# Pairing a minibinder with a grass serine hydrolase domain

An exposed β-strand poses a double chemical problem. Its backbone offers hydrogen bonds to a partner in the right register, while the greasy side chains around it need covering without leaving polar groups stranded. The target here, a serine hydrolase domain-containing protein from the grasses (Poaceae), presents such a strand amid helices and loops. Every structure and binding outcome described here comes from computation rather than measurement.

Target sequence: MGSLAGGVGARRPRFLCLHGFRTSGEIMRKQVVGKWPAEVTARLDLVFADAPFPAEGKSDVHGIFEPPYYEWFQFDKGFTEYRNFDKCLAYIEELMIKEGPFDGLMGFSQGSILSGALPGLQEQVS

Starting binder, 66 residues: QLDPDEALELVEGDDYIEVSGKLDDDPDNDIFVFLSRSGFDSREEMEEVAVEILNQWIKQFKEANQ

Modelled complex:
């Protein structure tokens, strides 16, 4: 099947993008697609996910970017464990099945922590 | 080949590139970027895209800290 139309544009590498603490996929889209040069972003197929939990408190971007705000997991008051970390990993793995396959991943802040804990990404992209 | 100086850590094999760490001394500015060879026509193209992504994140953090 492939590129039957002869010279149909090459498939762009597909990236899953995981936003930072108490922000959103839309905010990250604005920070990337709205600010990076078009010649860079046009080369990528970018998917911006929203985390599964509404923000439980103030966001550092309040007044700069509009709500809603989300968080991937919560940090225990004692700083000993993340709350809901396993649930958000499962959420992302289901998203990778539904919206994938992905050729790459971008994580910022809380999203970067999750990205390092995603062993399923290597299985999906290989 | 990407050069992981400063606070960024580069891990790579023939089939992937992974960059992680801090863009500056602020612990809230951690990034993670992963690229799989399968998404690119060549290793060279994968490296070029990795560098472009990193350069844009670095530029954006410099602007945010102005």
């Amino acid at each position: 099947m492939g590129s039957l139309a002869g010279g149909v544009g090459a498939r762009r590498p597909r990236f899953l993008c995981l936003h930072g603490f108490r922000t959103s996929g839309e905010i990250m889209r604005k920070q990337v697609v709205g600010k990076w040069p078009a010649e860079v972003t046009a080369r990528l197929d970018l998917v911006f996910a929203d985390a599964p939990f509404p923000a439980e408190g103030k966001s550092d971007v309040h007044g700069i970017f509009e709500p809603p705000y989300y968080e991937w997991f919560q940090f225990d008051k004692g700083f000993t464990e993340y709350r809901n970390f396993d649930k958000c990993l499962a959420y992302i793995e289901e998203l990778m099945i539904k919206e994938g396959p992905f050729d790459g991943l971008m994580g910022f802040s809380q999203g970067s922590i999750l990205s390092g804990a995603l062993p399923g990404l290597q299985e999906q992209v290989s | 080949q990407l050069d992981p100086d400063e606070a960024l850590e580069l891990v790579e094999g023939d089939d992937y590139i992974e960059v992680s760490g801090k863009l500056d001394d602020d612990p809230d500015n951690d990034i993670f970027v992963f690229l799989s060879r399968s998404g690119f026509d060549s290793r060279e193209e994968m490296e070029e895209v990795a560098v472009e992504i990193l350069n844009q994140w670095i530029k954006q953090f410099k602007e945010a800290n102005q």

In the starting model, the binder's third strand and the loop leading into it pair with the target's backbone from Asp103 to Ser109. The binder's helix lies against target residues including Phe15, Trp36 and Phe108. Each trial makes one mutation in the template, meaning the best design so far, and is judged against it.

## The pairing strand

Q: In trial 1, the binder's Leu35 changes to Asn. What happens?

A: Predicted binding is weaker. Leu35 rests against the target's Phe15, whereas Asn35 leaves that ring and hydrogen-bonds to the backbone of the target's Leu105 and Ser115. The whole binder shifts, and its strand pairing rearranges. The new polar bonds apparently do not repay the loss of a nonpolar contact and the original register.

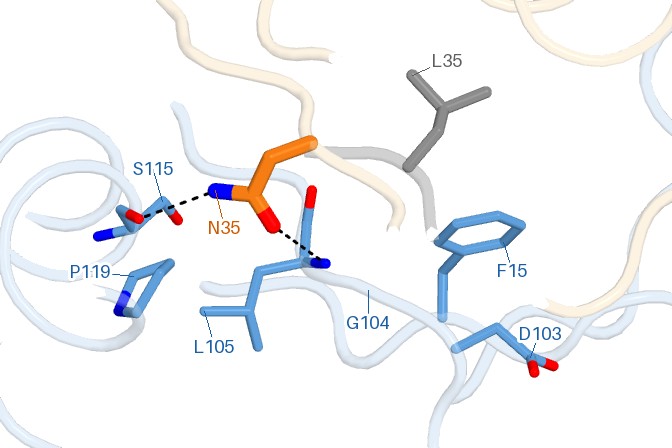
Binder Leu35 to Asn, with the old side chain in gray, the new one in orange, and target residues including Phe15, Leu105 and Ser115 in blue. Dashes in these pictures mark polar contacts in a single prediction; some don't hold up in repeat predictions, and the text doesn't count them.

Q: How does the binder's Ser36 to Leu fare in trial 2?

A: It is predicted to be harmless, with no gain either. Leucine loses serine's close fit against the target's Asp103 but keeps the backbone hydrogen bond to it. That bond, which needs no particular side chain, may be what matters here.

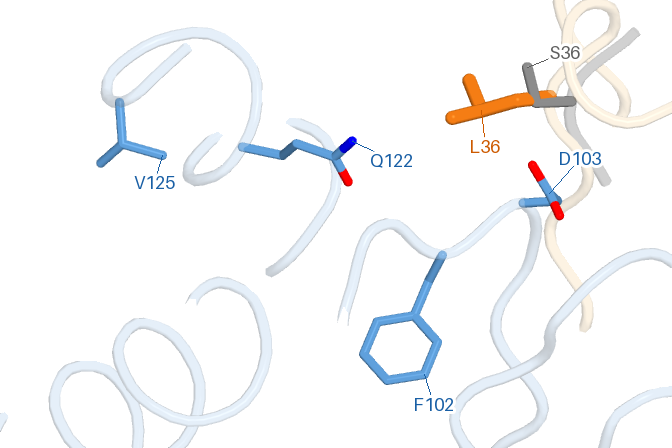
Binder Ser36 to Leu, near the target's Asp103 and Gln122.

Q: Trial 3 changes the binder's Val33 to Pro. What is the effect?

A: The mutant is predicted to bind much more weakly. Either residue only grazes the target's Leu105, so direct contact explains little. Elsewhere, the binder's Phe40 leaves the target's Phe15, and its Ile53 leaves the target's Leu44. Valine suits a β-strand, while proline restricts the backbone and lacks an amide hydrogen, so distortion of the strand is a plausible cause.

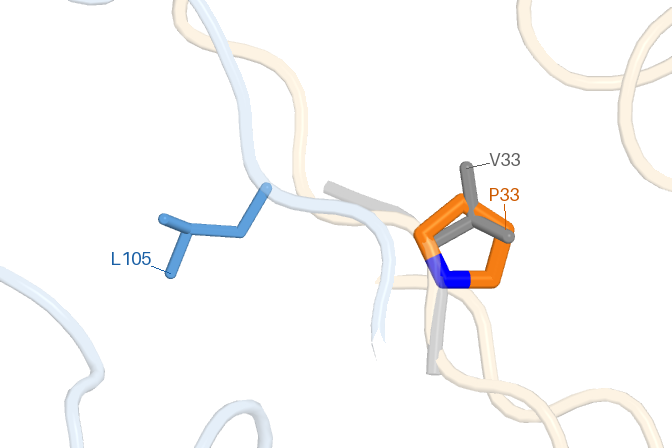
Binder Val33 to Pro, beside the target's Leu105.

## The helix and the end of the strand

Q: In trial 4, Trp57 on the binder's helix changes to Gln. How does the design respond?

A: It is predicted to bind more tightly. Tryptophan touches the target's Met28, Val32, Trp36 and Phe108. Glutamine retains only Trp36 and Phe108, but adds a hydrogen bond to the backbone of the target's Gly107. Meanwhile, the binder's Asp28 gains a hydrogen bond to the target's Ser109, and its Gln60 loses one to the backbone of the target's Gln31.

A slim amide that satisfies a backbone group seems to suit this spot better than a broad ring. The design with Gln57 becomes the template.

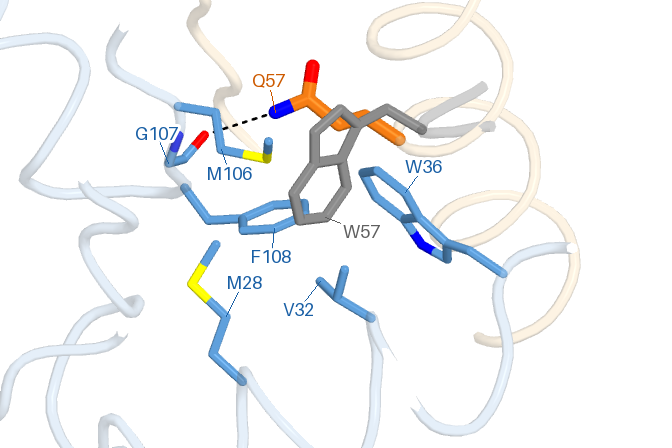
Binder Trp57 to Gln, among the target's Met28, Val32, Trp36, Gly107 and Phe108.

Q: What does the binder's Ser36 to Asn do in trial 5?

A: Predicted binding is essentially unchanged. Asparagine keeps the backbone hydrogen bond to the target's Asp103 and nestles against that residue, which serine does not do in this template. As with leucine, side-chain contact here appears to count for little, and Ser36 stays.

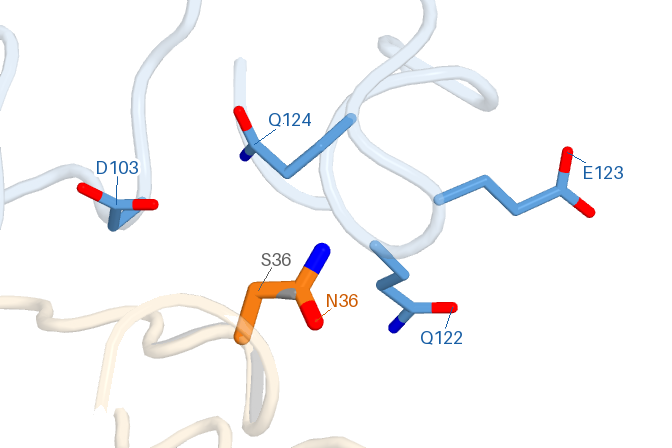
Binder Ser36 to Asn, near the target's Asp103 and Gln122.

Q: Trial 6 changes Ser38, in a binder loop, to Glu. Does it matter?

A: The mutation is computed to be neutral. Serine skims the target's Asp103, and glutamate also comes just within reach of the target's Arg11. No salt bridge forms, probably leaving the new charge mostly in water.

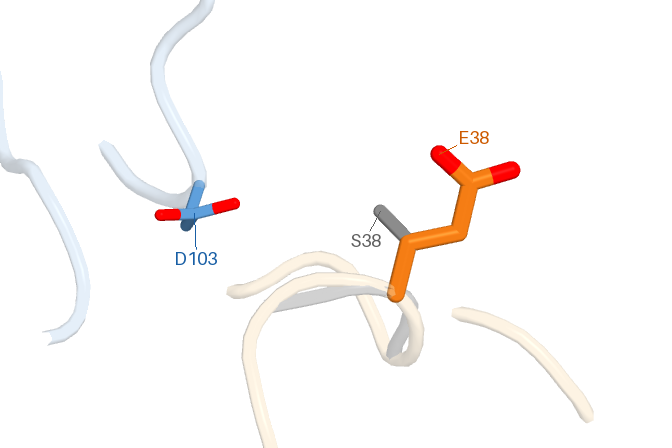
Binder Ser38 to Glu, near the target's Asp103.

Q: And the binder's Ser38 to Thr, in trial 7?

A: This is predicted to be harmless but no help. Threonine makes only glancing contact with the target's Arg11 and Asp103. A salt bridge appears between the binder's Glu52 and the target's Arg43, without an overall benefit. The template keeps Ser38.

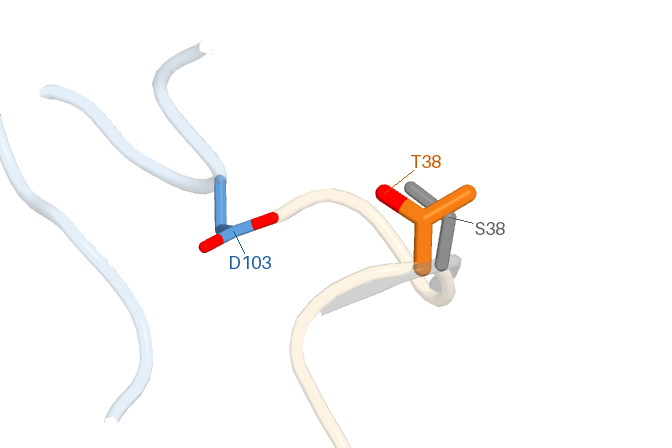
Binder Ser38 to Thr, near the target's Asp103.

## The binder's sheet and the helix beside it

Q: In trial 8, Glu18 on the binder's second strand changes to Leu. What follows?

A: Predicted binding is stronger. Glutamate hardly reaches the target's Ser115 and Gly116, while leucine settles against Ser115. The binder's Tyr16 now meets the target's Pro119, and its Phe32 and Phe34 both reach the target's Leu118, although its Phe40 loses the target's Phe15.

Replacing a charge with a nonpolar group probably lets this face of the sheet close against the target's helix. The template now carries Leu18 and Gln57.

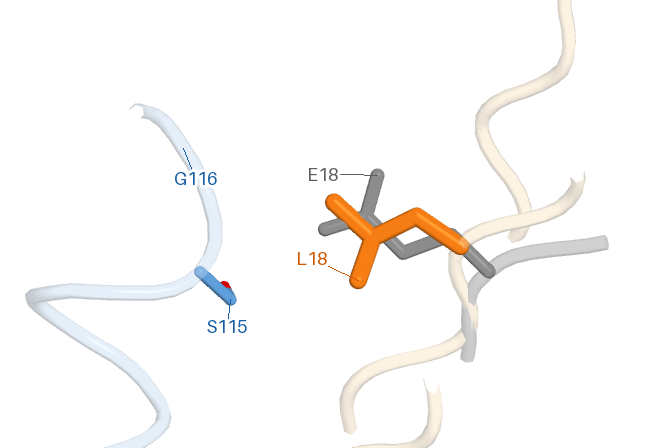
Binder Glu18 to Leu, opposite the target's Ser115 and Gly116.

Q: What comes of the binder's Phe34 to Thr in trial 9?

A: It is computed to be unfavorable. The phenylalanine ring lies among the target's Leu105, Leu118, Pro119 and Gln122. Threonine preserves the backbone hydrogen bond to Leu105 but gives up all that packing. Although threonine suits strands, it is probably too small and polar to fill this space.

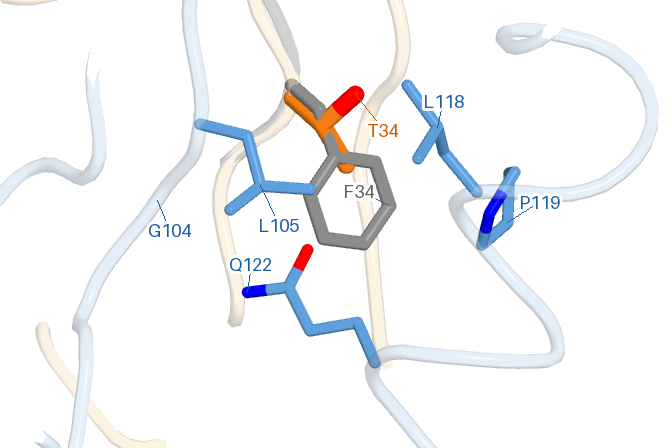
Binder Phe34 to Thr, with the target's Leu105, Leu118, Pro119 and Gln122.

Q: Trial 10 changes Gln56 on the binder's helix to Ser. How does it compare?

A: Predicted binding stays about the same. Glutamine touches the target's Trp36, Pro37 and Val40, and serine only Trp36. The binder's Ile53 also reaches that tryptophan, and its Glu52 forms a salt bridge with the target's Arg43. These gains may offset the loss, or the lost contacts may be minor. Gln56 is retained.

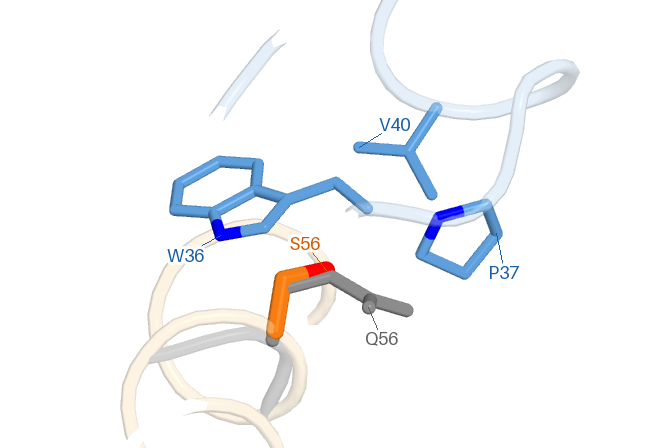
Binder Gln56 to Ser, beside the target's Trp36, Pro37 and Val40.

Q: In trial 11, the binder's Leu18 changes to its isomer, Ile. What is the result?

A: The design is predicted to bind more weakly. Isoleucine keeps leucine's contact with the target's Ser115 and adds one with the target's Pro119, while the binder's Ser36 loses a hydrogen bond to the target's Gln122. The contacts do not clearly explain the result. Branching closer to the backbone may fit less well, which would make shape matter as well as greasiness.

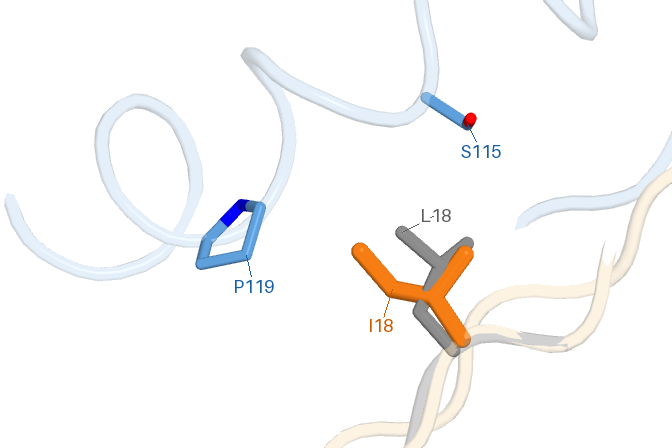
Binder Leu18 to Ile, against the target's Ser115 and Pro119.

Q: How does the binder's Phe32 to Thr turn out in trial 12?

A: It is predicted to be harmful. Phe32 fills a pocket between the target's strand and helix, lined by the target's Leu18, Leu105, Met106, Gly107, Gly111, Ser112, Ser115 and Leu118. Threonine keeps the backbone bond to Gly107 and hydrogen-bonds to Ser112, but fits closely against only Ser112 and Ser115. The binder's Tyr16 and Val33 also lose contacts. Polar bonds at the rim seem a poor substitute for filling the pocket.

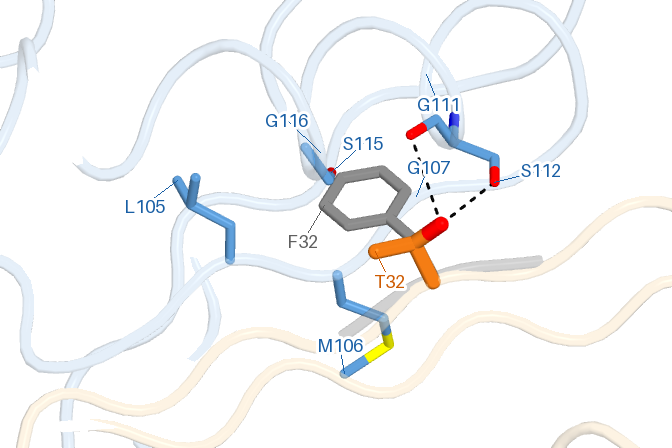
Binder Phe32 to Thr, with the target's Leu105, Gly107, Ser112 and Ser115.

Q: Trial 13 changes the binder's Val33 to His. What happens to the design?

A: Predicted binding is far weaker. Valine touches the target's Met106 in this template, and so does histidine. The losses lie elsewhere: the binder's Tyr16, Leu18 and Ile31 give up contacts with the target's Pro119, Ser115 and Ser112, respectively. Taken with proline, this suggests that a compact, strand-favoring valine holds its neighbors in position.

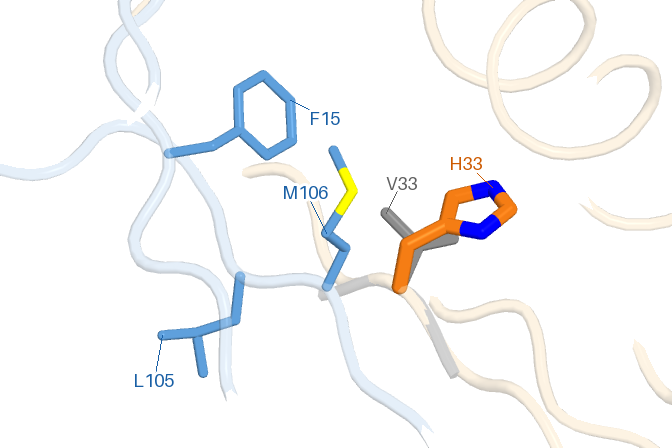
Binder Val33 to His, near the target's Phe15, Leu105 and Met106.

## Around the target's Phe108 and Ser112

Q: In trial 14, the binder's Gln57 changes to Arg. How does it fare?

A: The mutation is computed to be unfavorable. Arginine stays against the target's Phe108 but loses glutamine's contact with the target's Trp36 and its hydrogen bond to the Gly107 backbone. Neither arginine nor tryptophan makes that bond, which supports the idea that glutamine has the right reach and polarity.

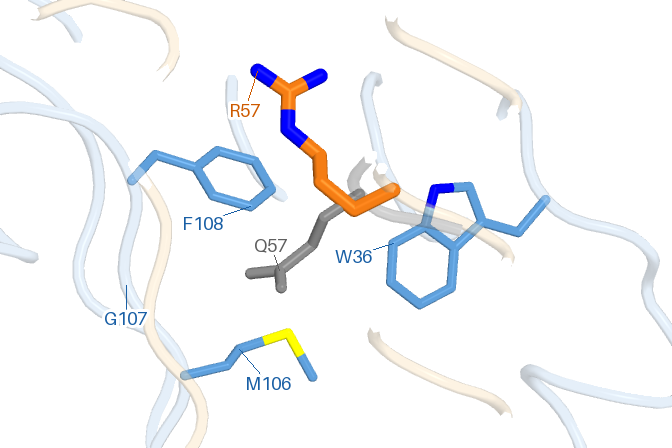
Binder Gln57 to Arg, with the target's Trp36, Gly107 and Phe108.

Q: What does trial 15, the binder's Phe32 to Met, show?

A: The mutant is predicted to bind more weakly. Methionine keeps the backbone bond to the target's Gly107, but of phenylalanine's many neighbors it lies against only the target's Ser112 and Ser115. The binder's Tyr16, Leu18 and Val33 lose contacts too. Since a flexible nonpolar chain falls short, as threonine does, the pocket probably favors a broad, rigid ring.

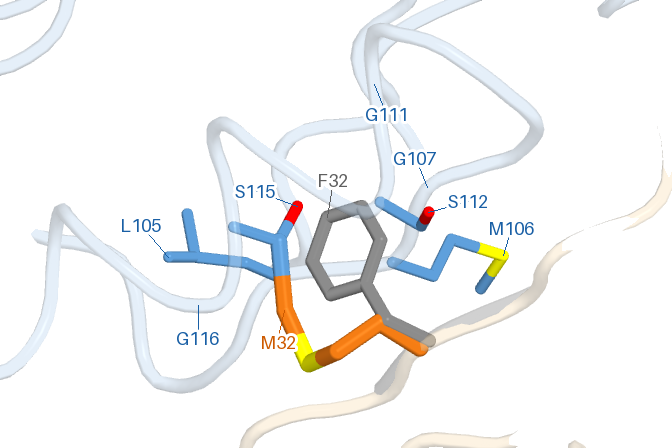
Binder Phe32 to Met, with the target's Leu105, Gly107, Ser112 and Ser115.

Q: Trial 16 changes the binder's Ile31 to Tyr. What is the outcome?

A: It is predicted to be harmful. Both residues lean on the target's Phe108 and hydrogen-bond through their backbone to the target's Ser112. The only loss is between the binder's Gln56 and the target's Val40, so the contacts leave this result largely unexplained.

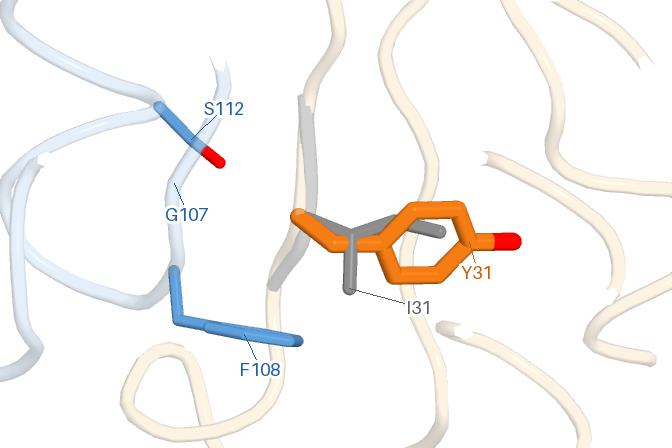
Binder Ile31 to Tyr, beside the target's Phe108 and Ser112.

Q: In trial 17, the binder's loop residue Asp30 changes to Glu. What is the effect?

A: Predicted binding is weaker. Glutamate keeps aspartate's backbone bond to the target's Ser109, and also touches and hydrogen-bonds to the target's Ser112. The binder's Asp28 moves away from the like charge of the target's Asp60, and now bonds to Ser109 through a backbone group. The binder's Ser36 loses its bond to the target's Gln122. Most of these changes look benign, and they offer no clear explanation.

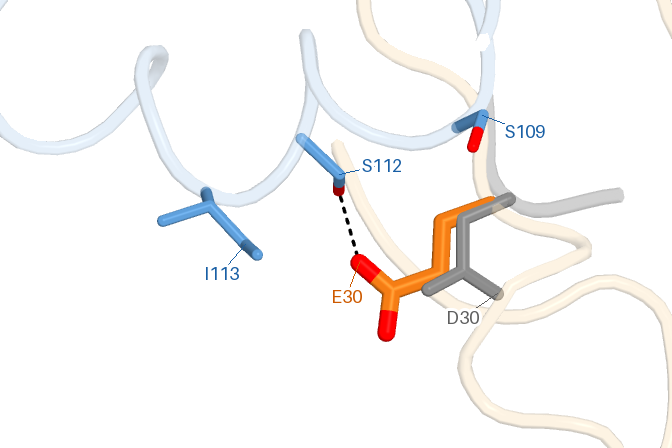
Binder Asp30 to Glu, near the target's Ser109 and Ser112.

## The whole interface

The best design carries Glu18 to Leu and Trp57 to Gln. It is predicted to bind more tightly than the starting binder, and its interface is modelled with confidence.

Best binder: QLDPDEALELVEGDDYILVSGKLDDDPDNDIFVFLSRSGFDSREEMEEVAVEILNQQIKQFKEANQ

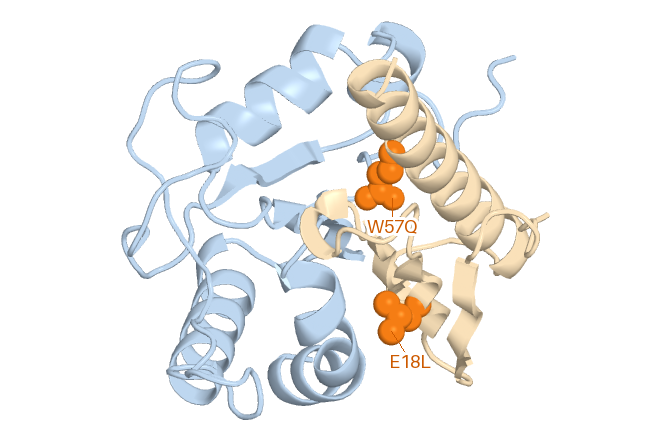
The whole complex, with the target in pale blue, the binder in pale orange, and the side chains that differ from the start as orange spheres.

The predictions favor a binder whose Asp30, Phe32, Phe34 and Ser36 pair through their backbone with the target's Ser109, Gly107, Leu105 and Asp103. On one face of that strand, they favor aromatic rings at binder positions 32 and 34 to fill the space beside the target's helix, with leucine at neighboring position 18. On the other face, they favor aliphatic residues: the binder's Ile31, Val33 and Leu35, against the target's Phe108, Met106 and Phe15. On the binder's helix, glutamine at position 57 is preferred, probably because it reaches the target's Gly107 backbone while touching Trp36 and Phe108.

Binder positions 36, 38 and 56 tolerate the substitutions tried, without predicted gain. The predictions argue most strongly against proline or histidine at binder position 33. They also disfavor shrinking the aromatic anchors, placing asparagine at 35, or placing a larger residue at 31 or 57. Even the conservative changes to glutamate at 30 and isoleucine at 18 are computed to be unfavorable, despite the contacts they add.